# A minibinder for a Roadblock/LC7 family protein

The surface covered by this binder combined the face of a helix with the neighbouring edge of a β-sheet, with loops at its rim. It belonged to a Roadblock/LC7 family protein from Desulfurobacteriaceae, and the binder was a 65-residue miniprotein.

Target sequence: MLKIFKKKDKEKIKNLREYLEKKCTEIEASGWIATAIFSSDGLKIFSKHKNKNYNVDKIYPYAIKLFQTASKFHQKAEPGLKIGGFEPPRALVCQLDTKEIILIMKGYSRKLDFFLIYIADPGLSVFFSIDKSIKKLKQWLFDVSQTIDDLITIRERK

Starting binder sequence: MKLISSAETIADLEISIDELERIFKELLKEIAERNGYQKVDITWLKFTKQENGKIKIKLSVFKSN

In the starting design, the binder's first helix lay along the target helix from Pro61 to Ala70 and reached the loop residue Phe73. The binder's second strand paired with the target backbone from Arg90 to Asp97. All structures and binding outcomes here were computed, not measured. Each variant was made from, and compared with, the best design up to that point, called the reference.

## 1. L28Q

The L28Q variant was expected to bind the target more tightly than the starting design. Leu28, in the binder's first helix, had rested against the target's Ala70 and Phe73. Glutamine gave up Ala70, stayed against Phe73 and formed a hydrogen bond to the backbone of the target's Thr69. Elsewhere, binder Lys29 lost its packing against Phe73, and binder Tyr37 its hydrogen bond to the target's Glu87.

An amide can satisfy a backbone group while the carbons behind it lie against a ring, which may have suited this spot better than a purely hydrophobic side chain. L28Q became the reference.

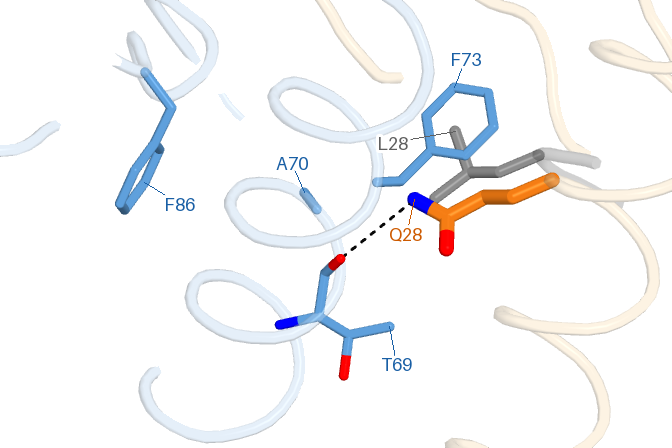
L28Q beside target Thr69, Ala70, Phe73 and Phe86, with the old side chain in gray, the new one in orange and target residues in blue. Dashes in these pictures mark polar contacts in a single prediction; some don't hold up in repeat predictions, and the text doesn't count them.

## 2. F47L

The F47L change was predicted to hurt binding. Phe47, in the binder's second strand, made backbone hydrogen bonds with the target's Gln95 and Asp97, and leucine preserved them. The losses lay elsewhere: binder Ile17 no longer touched target Lys65, and binder Leu45 no longer touched target Leu66. The aromatic ring may therefore have held neighbouring side chains in position. Phe47 was kept.

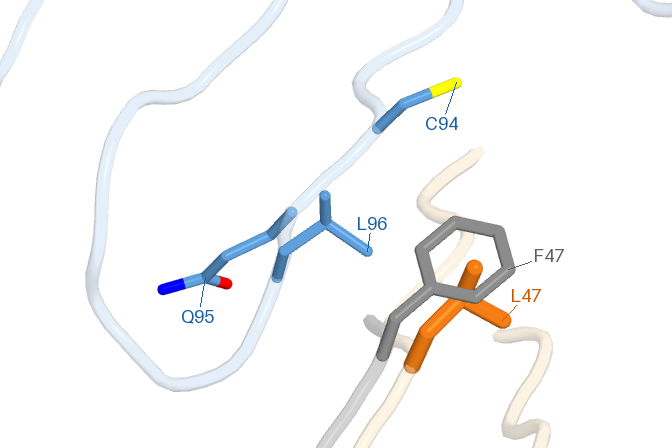
F47L with target Cys94, Gln95 and Leu96.

## 3. W44V

For predicted binding, W44V was detrimental. From the binder's second strand, Trp44 lay across the target's Val93, Gln95 and Ile130 and formed a hydrogen bond to Gln95. Valine reached only Val93, and the backbone hydrogen bond from binder Met1 to target Asp131 also disappeared. Although valine suits a β-strand, it offers neither the broad surface nor the NH group of an indole, which probably explained the loss. Trp44 stayed.

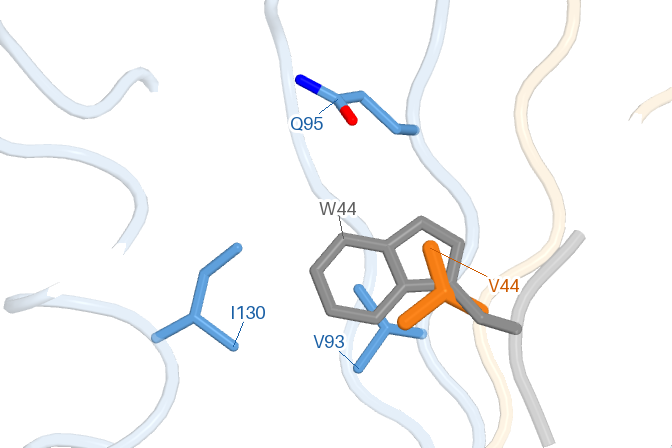
W44V with target Val93, Gln95 and Ile130.

## 4. Q28M

Binding was modelled for Q28M, which weakened it. Methionine at this binder helix position still leaned on the target's Phe73, but lacked glutamine's hydrogen bond to the Thr69 backbone. The two side chains are of similar length, so the result suggested that polarity mattered here in addition to reach. The reference retained Gln28.

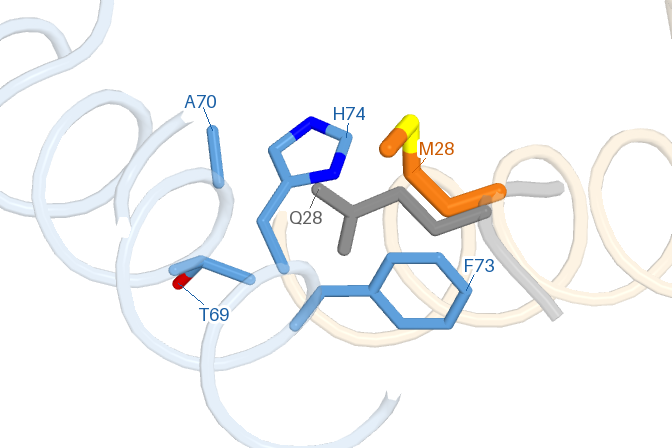
Q28M with target Thr69, Ala70, Phe73 and His74.

## 5. L45Y

The model suggested that L45Y greatly hindered recognition of the target. Leu45, on the binder's second strand, touched the target's Leu66 and Cys94, bridging its helix and sheet. Tyrosine kept the backbone pairing with target Val93 and Gln95, but traded those side-chain contacts for Leu92. Binder Phe24 also came away from target Ala70. A rigid ring with a polar tip was probably a poor fit for this hydrophobic junction, and the change was dropped.

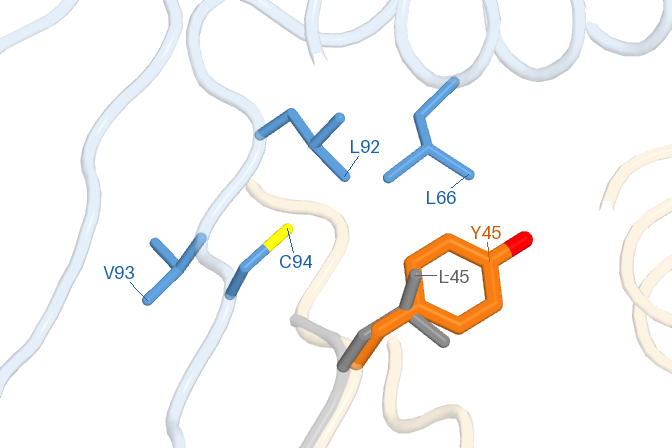
L45Y with target Leu66, Leu92, Val93 and Cys94.

## 6. Q28H

One would expect the Q28H variant to bind about as tightly as the reference. Histidine lost the hydrogen bond from the binder helix to the target's Thr69 backbone, but nestled against Ala70 as well as Phe73. That hydrogen bond thus appeared replaceable. Glutamine and histidine had both fared better than leucine and methionine, consistent with a preference for a polar side chain that could also pack against Phe73. With no clear gain, Gln28 remained.

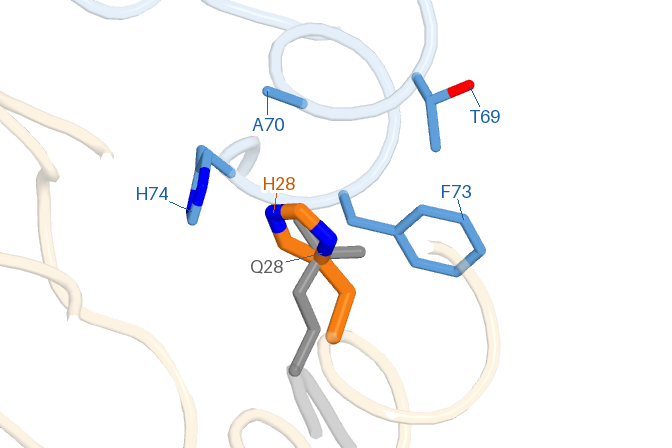
Q28H with target Thr69, Ala70, Phe73 and His74.

## 7. F24P

The F24P change hurt predicted binding severely. Phe24, in the middle of the binder's first helix, covered the target's Leu66, Thr69 and Ala70, whereas proline only grazed Leu66. The binder's strand suffered too, with Trp44 losing its packing against target Gln95 and Leu45 against target Cys94. Proline is short and lacks the backbone NH needed within a helix, so it probably both left a gap and strained the fold. It was not carried forward.

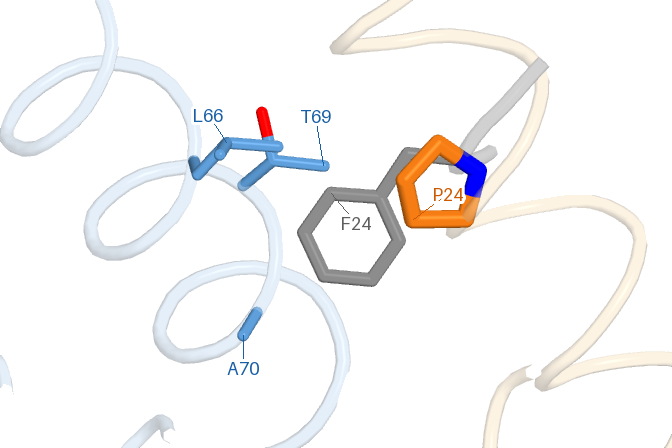
F24P with target Leu66, Thr69 and Ala70.

## 8. Q28W+Y37L+Q38Y+F47S

For binding to the target, Q28W+Y37L+Q38Y+F47S was predicted to be strongly detrimental. In the binder helix, Trp28 lay against the target's Phe73 and His74 but lacked the hydrogen bond to Thr69. Binder loop positions 37 and 38 had no steady target contact beforehand, and their replacements only brushed target Ala77. In the binder strand, Ser47 kept the backbone pairing with target Gln95 but lost it with Asp97.

Binder Lys49 gained packing against Asp97, while binder Trp44 lost its packing against Gln95 and binder Leu45 against target Leu66. That last loss echoed F47L and hinted again at a supporting role for Phe47, but no single change could be blamed. None was kept.

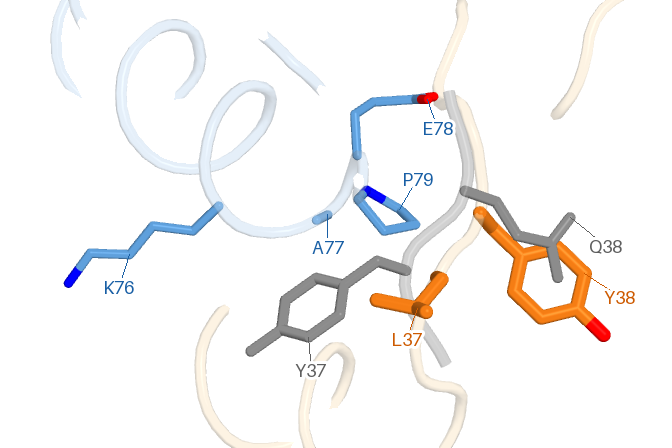
The Y37L+Q38Y changes with target Lys76, Ala77, Glu78 and Pro79.

## 9. N65F

Binding was computed for N65F, which neither clearly helped nor hurt it. This was the binder's C-terminal residue, and neither asparagine nor phenylalanine made steady contact with the target there. The added hydrophobic surface apparently had no partner. The reference was unchanged.

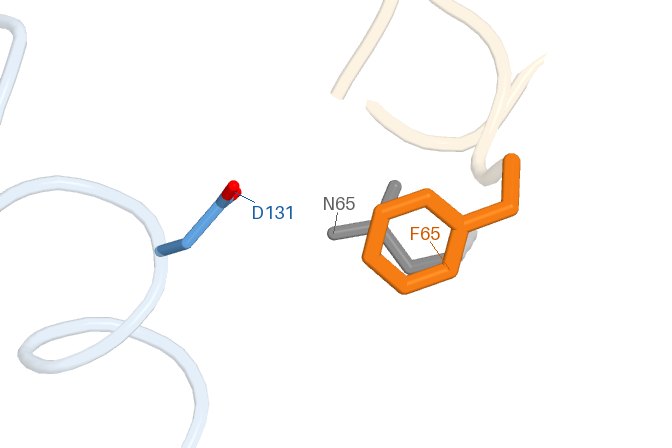
N65F at the binder's C-terminus, with target Asp131.

## 10. F24I

The model indicated that F24I impaired recognition of the target. Where the binder helix's Phe24 had spanned target Leu66, Thr69 and Ala70, isoleucine touched only Thr69. Binder Ile17 gained a contact with Leu66, but binder Leu45 lost its own. Hydrophobicity alone seemed insufficient: the shorter, β-branched side chain probably could not reach across the patch. The change was set aside.

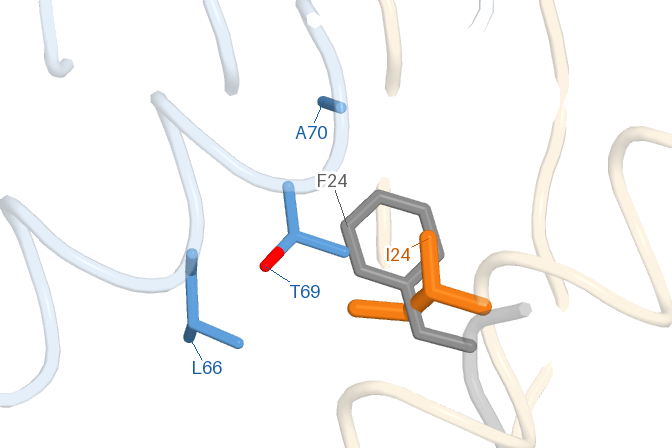
F24I with target Leu66, Thr69 and Ala70.

## 11. A32M

The A32M variant was expected to bind much as the reference did. Ala32, further along the binder's first helix, already touched the target's Phe73, and methionine did the same without finding a new partner. The site appeared to have room for a longer side chain but little to offer it. Ala32 was retained.

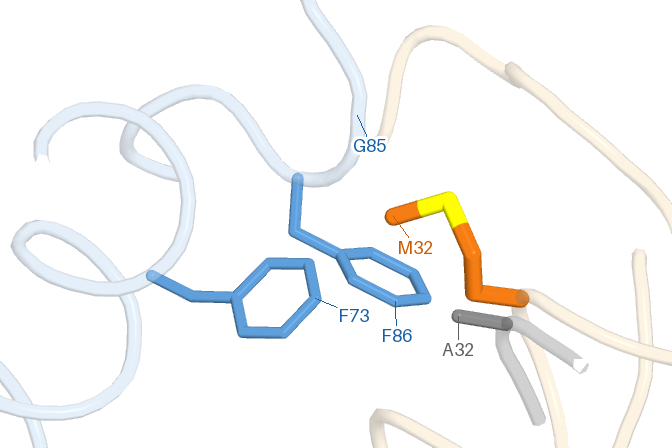
A32M with target Phe73, Gly85 and Phe86.

## 12. D18N+F24Y+A32V+L45I

Together, the D18N+F24Y+A32V+L45I changes were predicted to hurt binding. In the binder helix, Asn18 lost aspartate's marginal contact with target Lys65, along with the complementary charge. Tyr24 preserved the contacts with target Leu66, Thr69 and Ala70, while Val32 touched target Phe86 instead of Phe73. In the binder strand, Ile45 kept its backbone pairing and its contact with target Cys94 but no longer reached Leu66.

Losing the contact between position 45 and Leu66 was a plausible cause, as it had accompanied several weaker variants. The new hydroxyl at position 24 or either remaining change might also have contributed. The set was discarded.

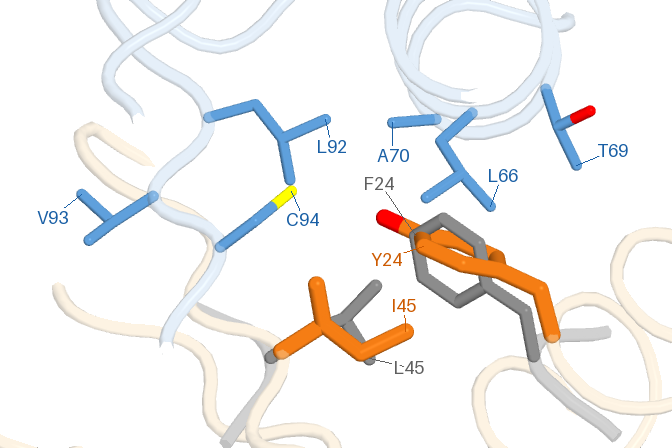
The F24Y+L45I changes with target Leu66, Thr69, Ala70, Leu92, Val93 and Cys94.

## 13. F24M+K29A+I42V+T43M

For predicted binding, F24M+K29A+I42V+T43M was beneficial. In the binder helix, Met24 covered target Leu66, Thr69 and Ala70 just as phenylalanine had, so a long, flexible side chain could apparently stand in for the ring. Ala29 gave up only a faint contact with target Phe73.

In the binder strand, Val42 exchanged isoleucine's packing against target Ile134 for light contacts with Arg90, Ala91, Val93 and Ile134. Thr43 had touched target Ala70 and Leu92, whereas Met43 touched Ala70 and Phe73, keeping the backbone pairing with Ala91 and Val93. Binder Met1 lost its packing against target Ile130.

Methionine's reach to Phe73 offered one possible explanation, but none of these changes was tested alone. All four entered the new reference.

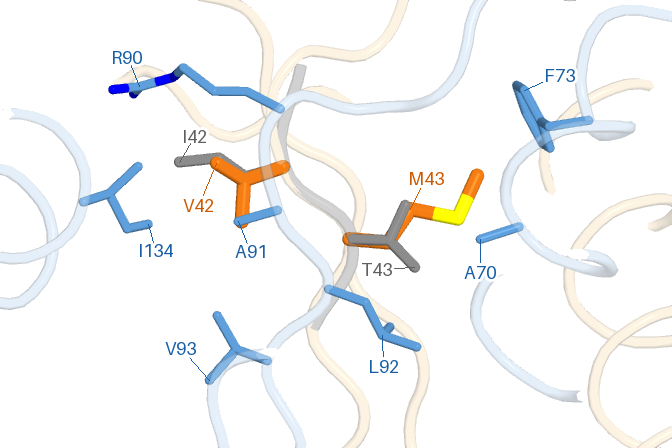
The I42V+T43M changes with target Ala70, Phe73, Arg90, Ala91, Leu92, Val93 and Ile134.

## 14. Q38I

Binding was modelled for Q38I, which strengthened it. Gln38, in the binder loop following the helix, had only skimmed the target's Phe73. Isoleucine settled against that ring and made a backbone hydrogen bond to target Gln75. Binder Ala32 also gained packing against Phe73, binder Tyr37 against target Glu78, and binder Ile15 formed a backbone hydrogen bond to target Tyr62.

A hydrophobic anchor on Phe73 may have steadied the loop against the target and brought its neighbours into contact. This variant became the reference.

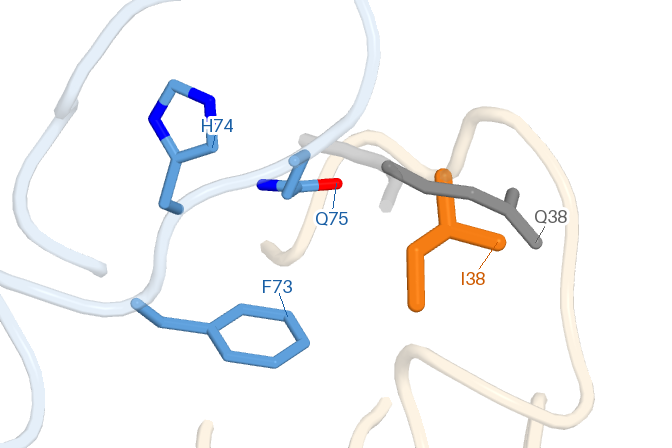
Q38I with target Phe73, His74 and Gln75.

## 15. L20F

The model suggested that L20F strongly hindered recognition of the target. Leu20, early in the binder helix, sat against the target's Tyr62 and Leu66, and so did phenylalanine, so the local contacts did not explain the large drop. Further away, binder Met24 lost target Ala70 and binder Tyr37 lost target Glu78. The bulkier ring may have wedged the helix slightly out of place. Leu20 stayed.

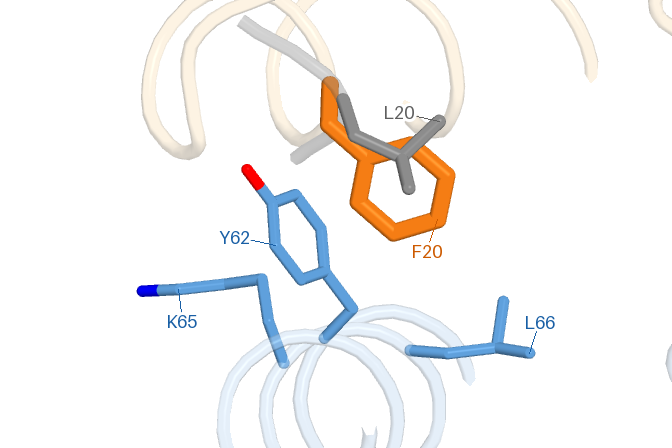
L20F with target Tyr62, Lys65 and Leu66.

## 16. Y37E

One would expect the Y37E variant to bind far more weakly than the reference. By this stage, Tyr37 in the binder loop lay against the target's Ala77, Glu78 and Pro79. Glutamate lost these contacts and made only slight contact with target Lys82, and the binder shifted on the target. Binder Glu21 gained packing against target Thr69, but binder Ile15 lost its hydrogen bond to target Tyr62, Ile17 left target Pro61, and Leu20 left Tyr62.

Removing a broad ring and placing a negative charge near Glu78 could both have unsettled the interface. The change was not adopted.

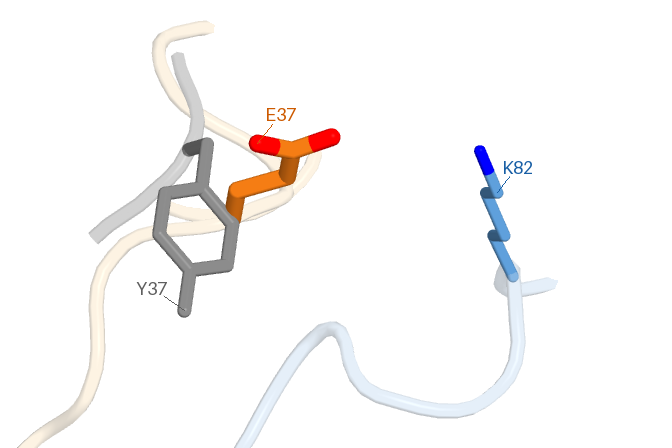
Y37E with target Lys82, showing the old binder laid onto the new pose.

## The resulting design and what the target favors

The best design was the variant from section 14, carrying F24M+L28Q+K29A+Q38I+I42V+T43M relative to the start. It was predicted to bind far better than the starting design, and its interface was modelled with confidence.

Final binder sequence: MKLISSAETIADLEISIDELERIMKELQAEIAERNGYIKVDVMWLKFTKQENGKIKIKLSVFKSN

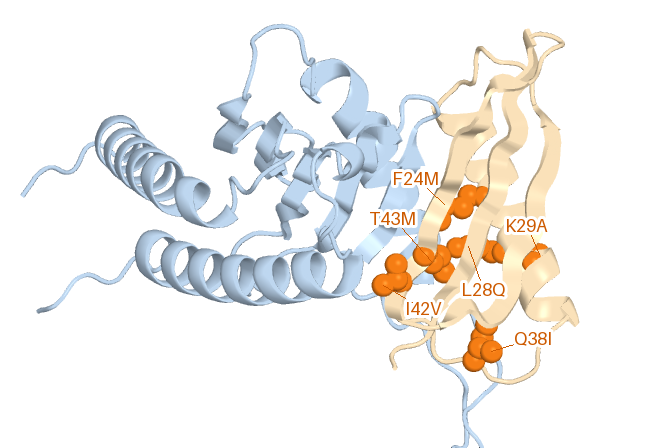
The whole final complex, with the target in pale blue, the binder in pale orange and the side chains that differ from the start as orange spheres.

The predictions favored a binder strand paired with the target's edge from Arg90 to Asp97, supported by well-fitted side chains. On that strand they favored tryptophan at position 44 over target Val93, Gln95 and Ile130, leucine at 45 between target Leu66 and Cys94, and phenylalanine at 47, apparently as a brace.

Against the target helix, they favored leucine at binder position 20 and a far-reaching hydrophobic side chain at 24, either phenylalanine or methionine. Around the target's Phe73, they favored polar glutamine or histidine at binder position 28 and isoleucine at 38. Methionine at 43 also reached this ring, though its benefit was never isolated. Tyrosine at binder position 37 suited the target's Ala77 to Pro79 loop, while enlarging binder position 32 or 65 made little difference.

The predictions argued against aromatic replacements for the binder's leucines at 20 and 45, proline or isoleucine at 24, leucine or methionine at 28, smaller side chains at 44 and 47, and glutamate at 37.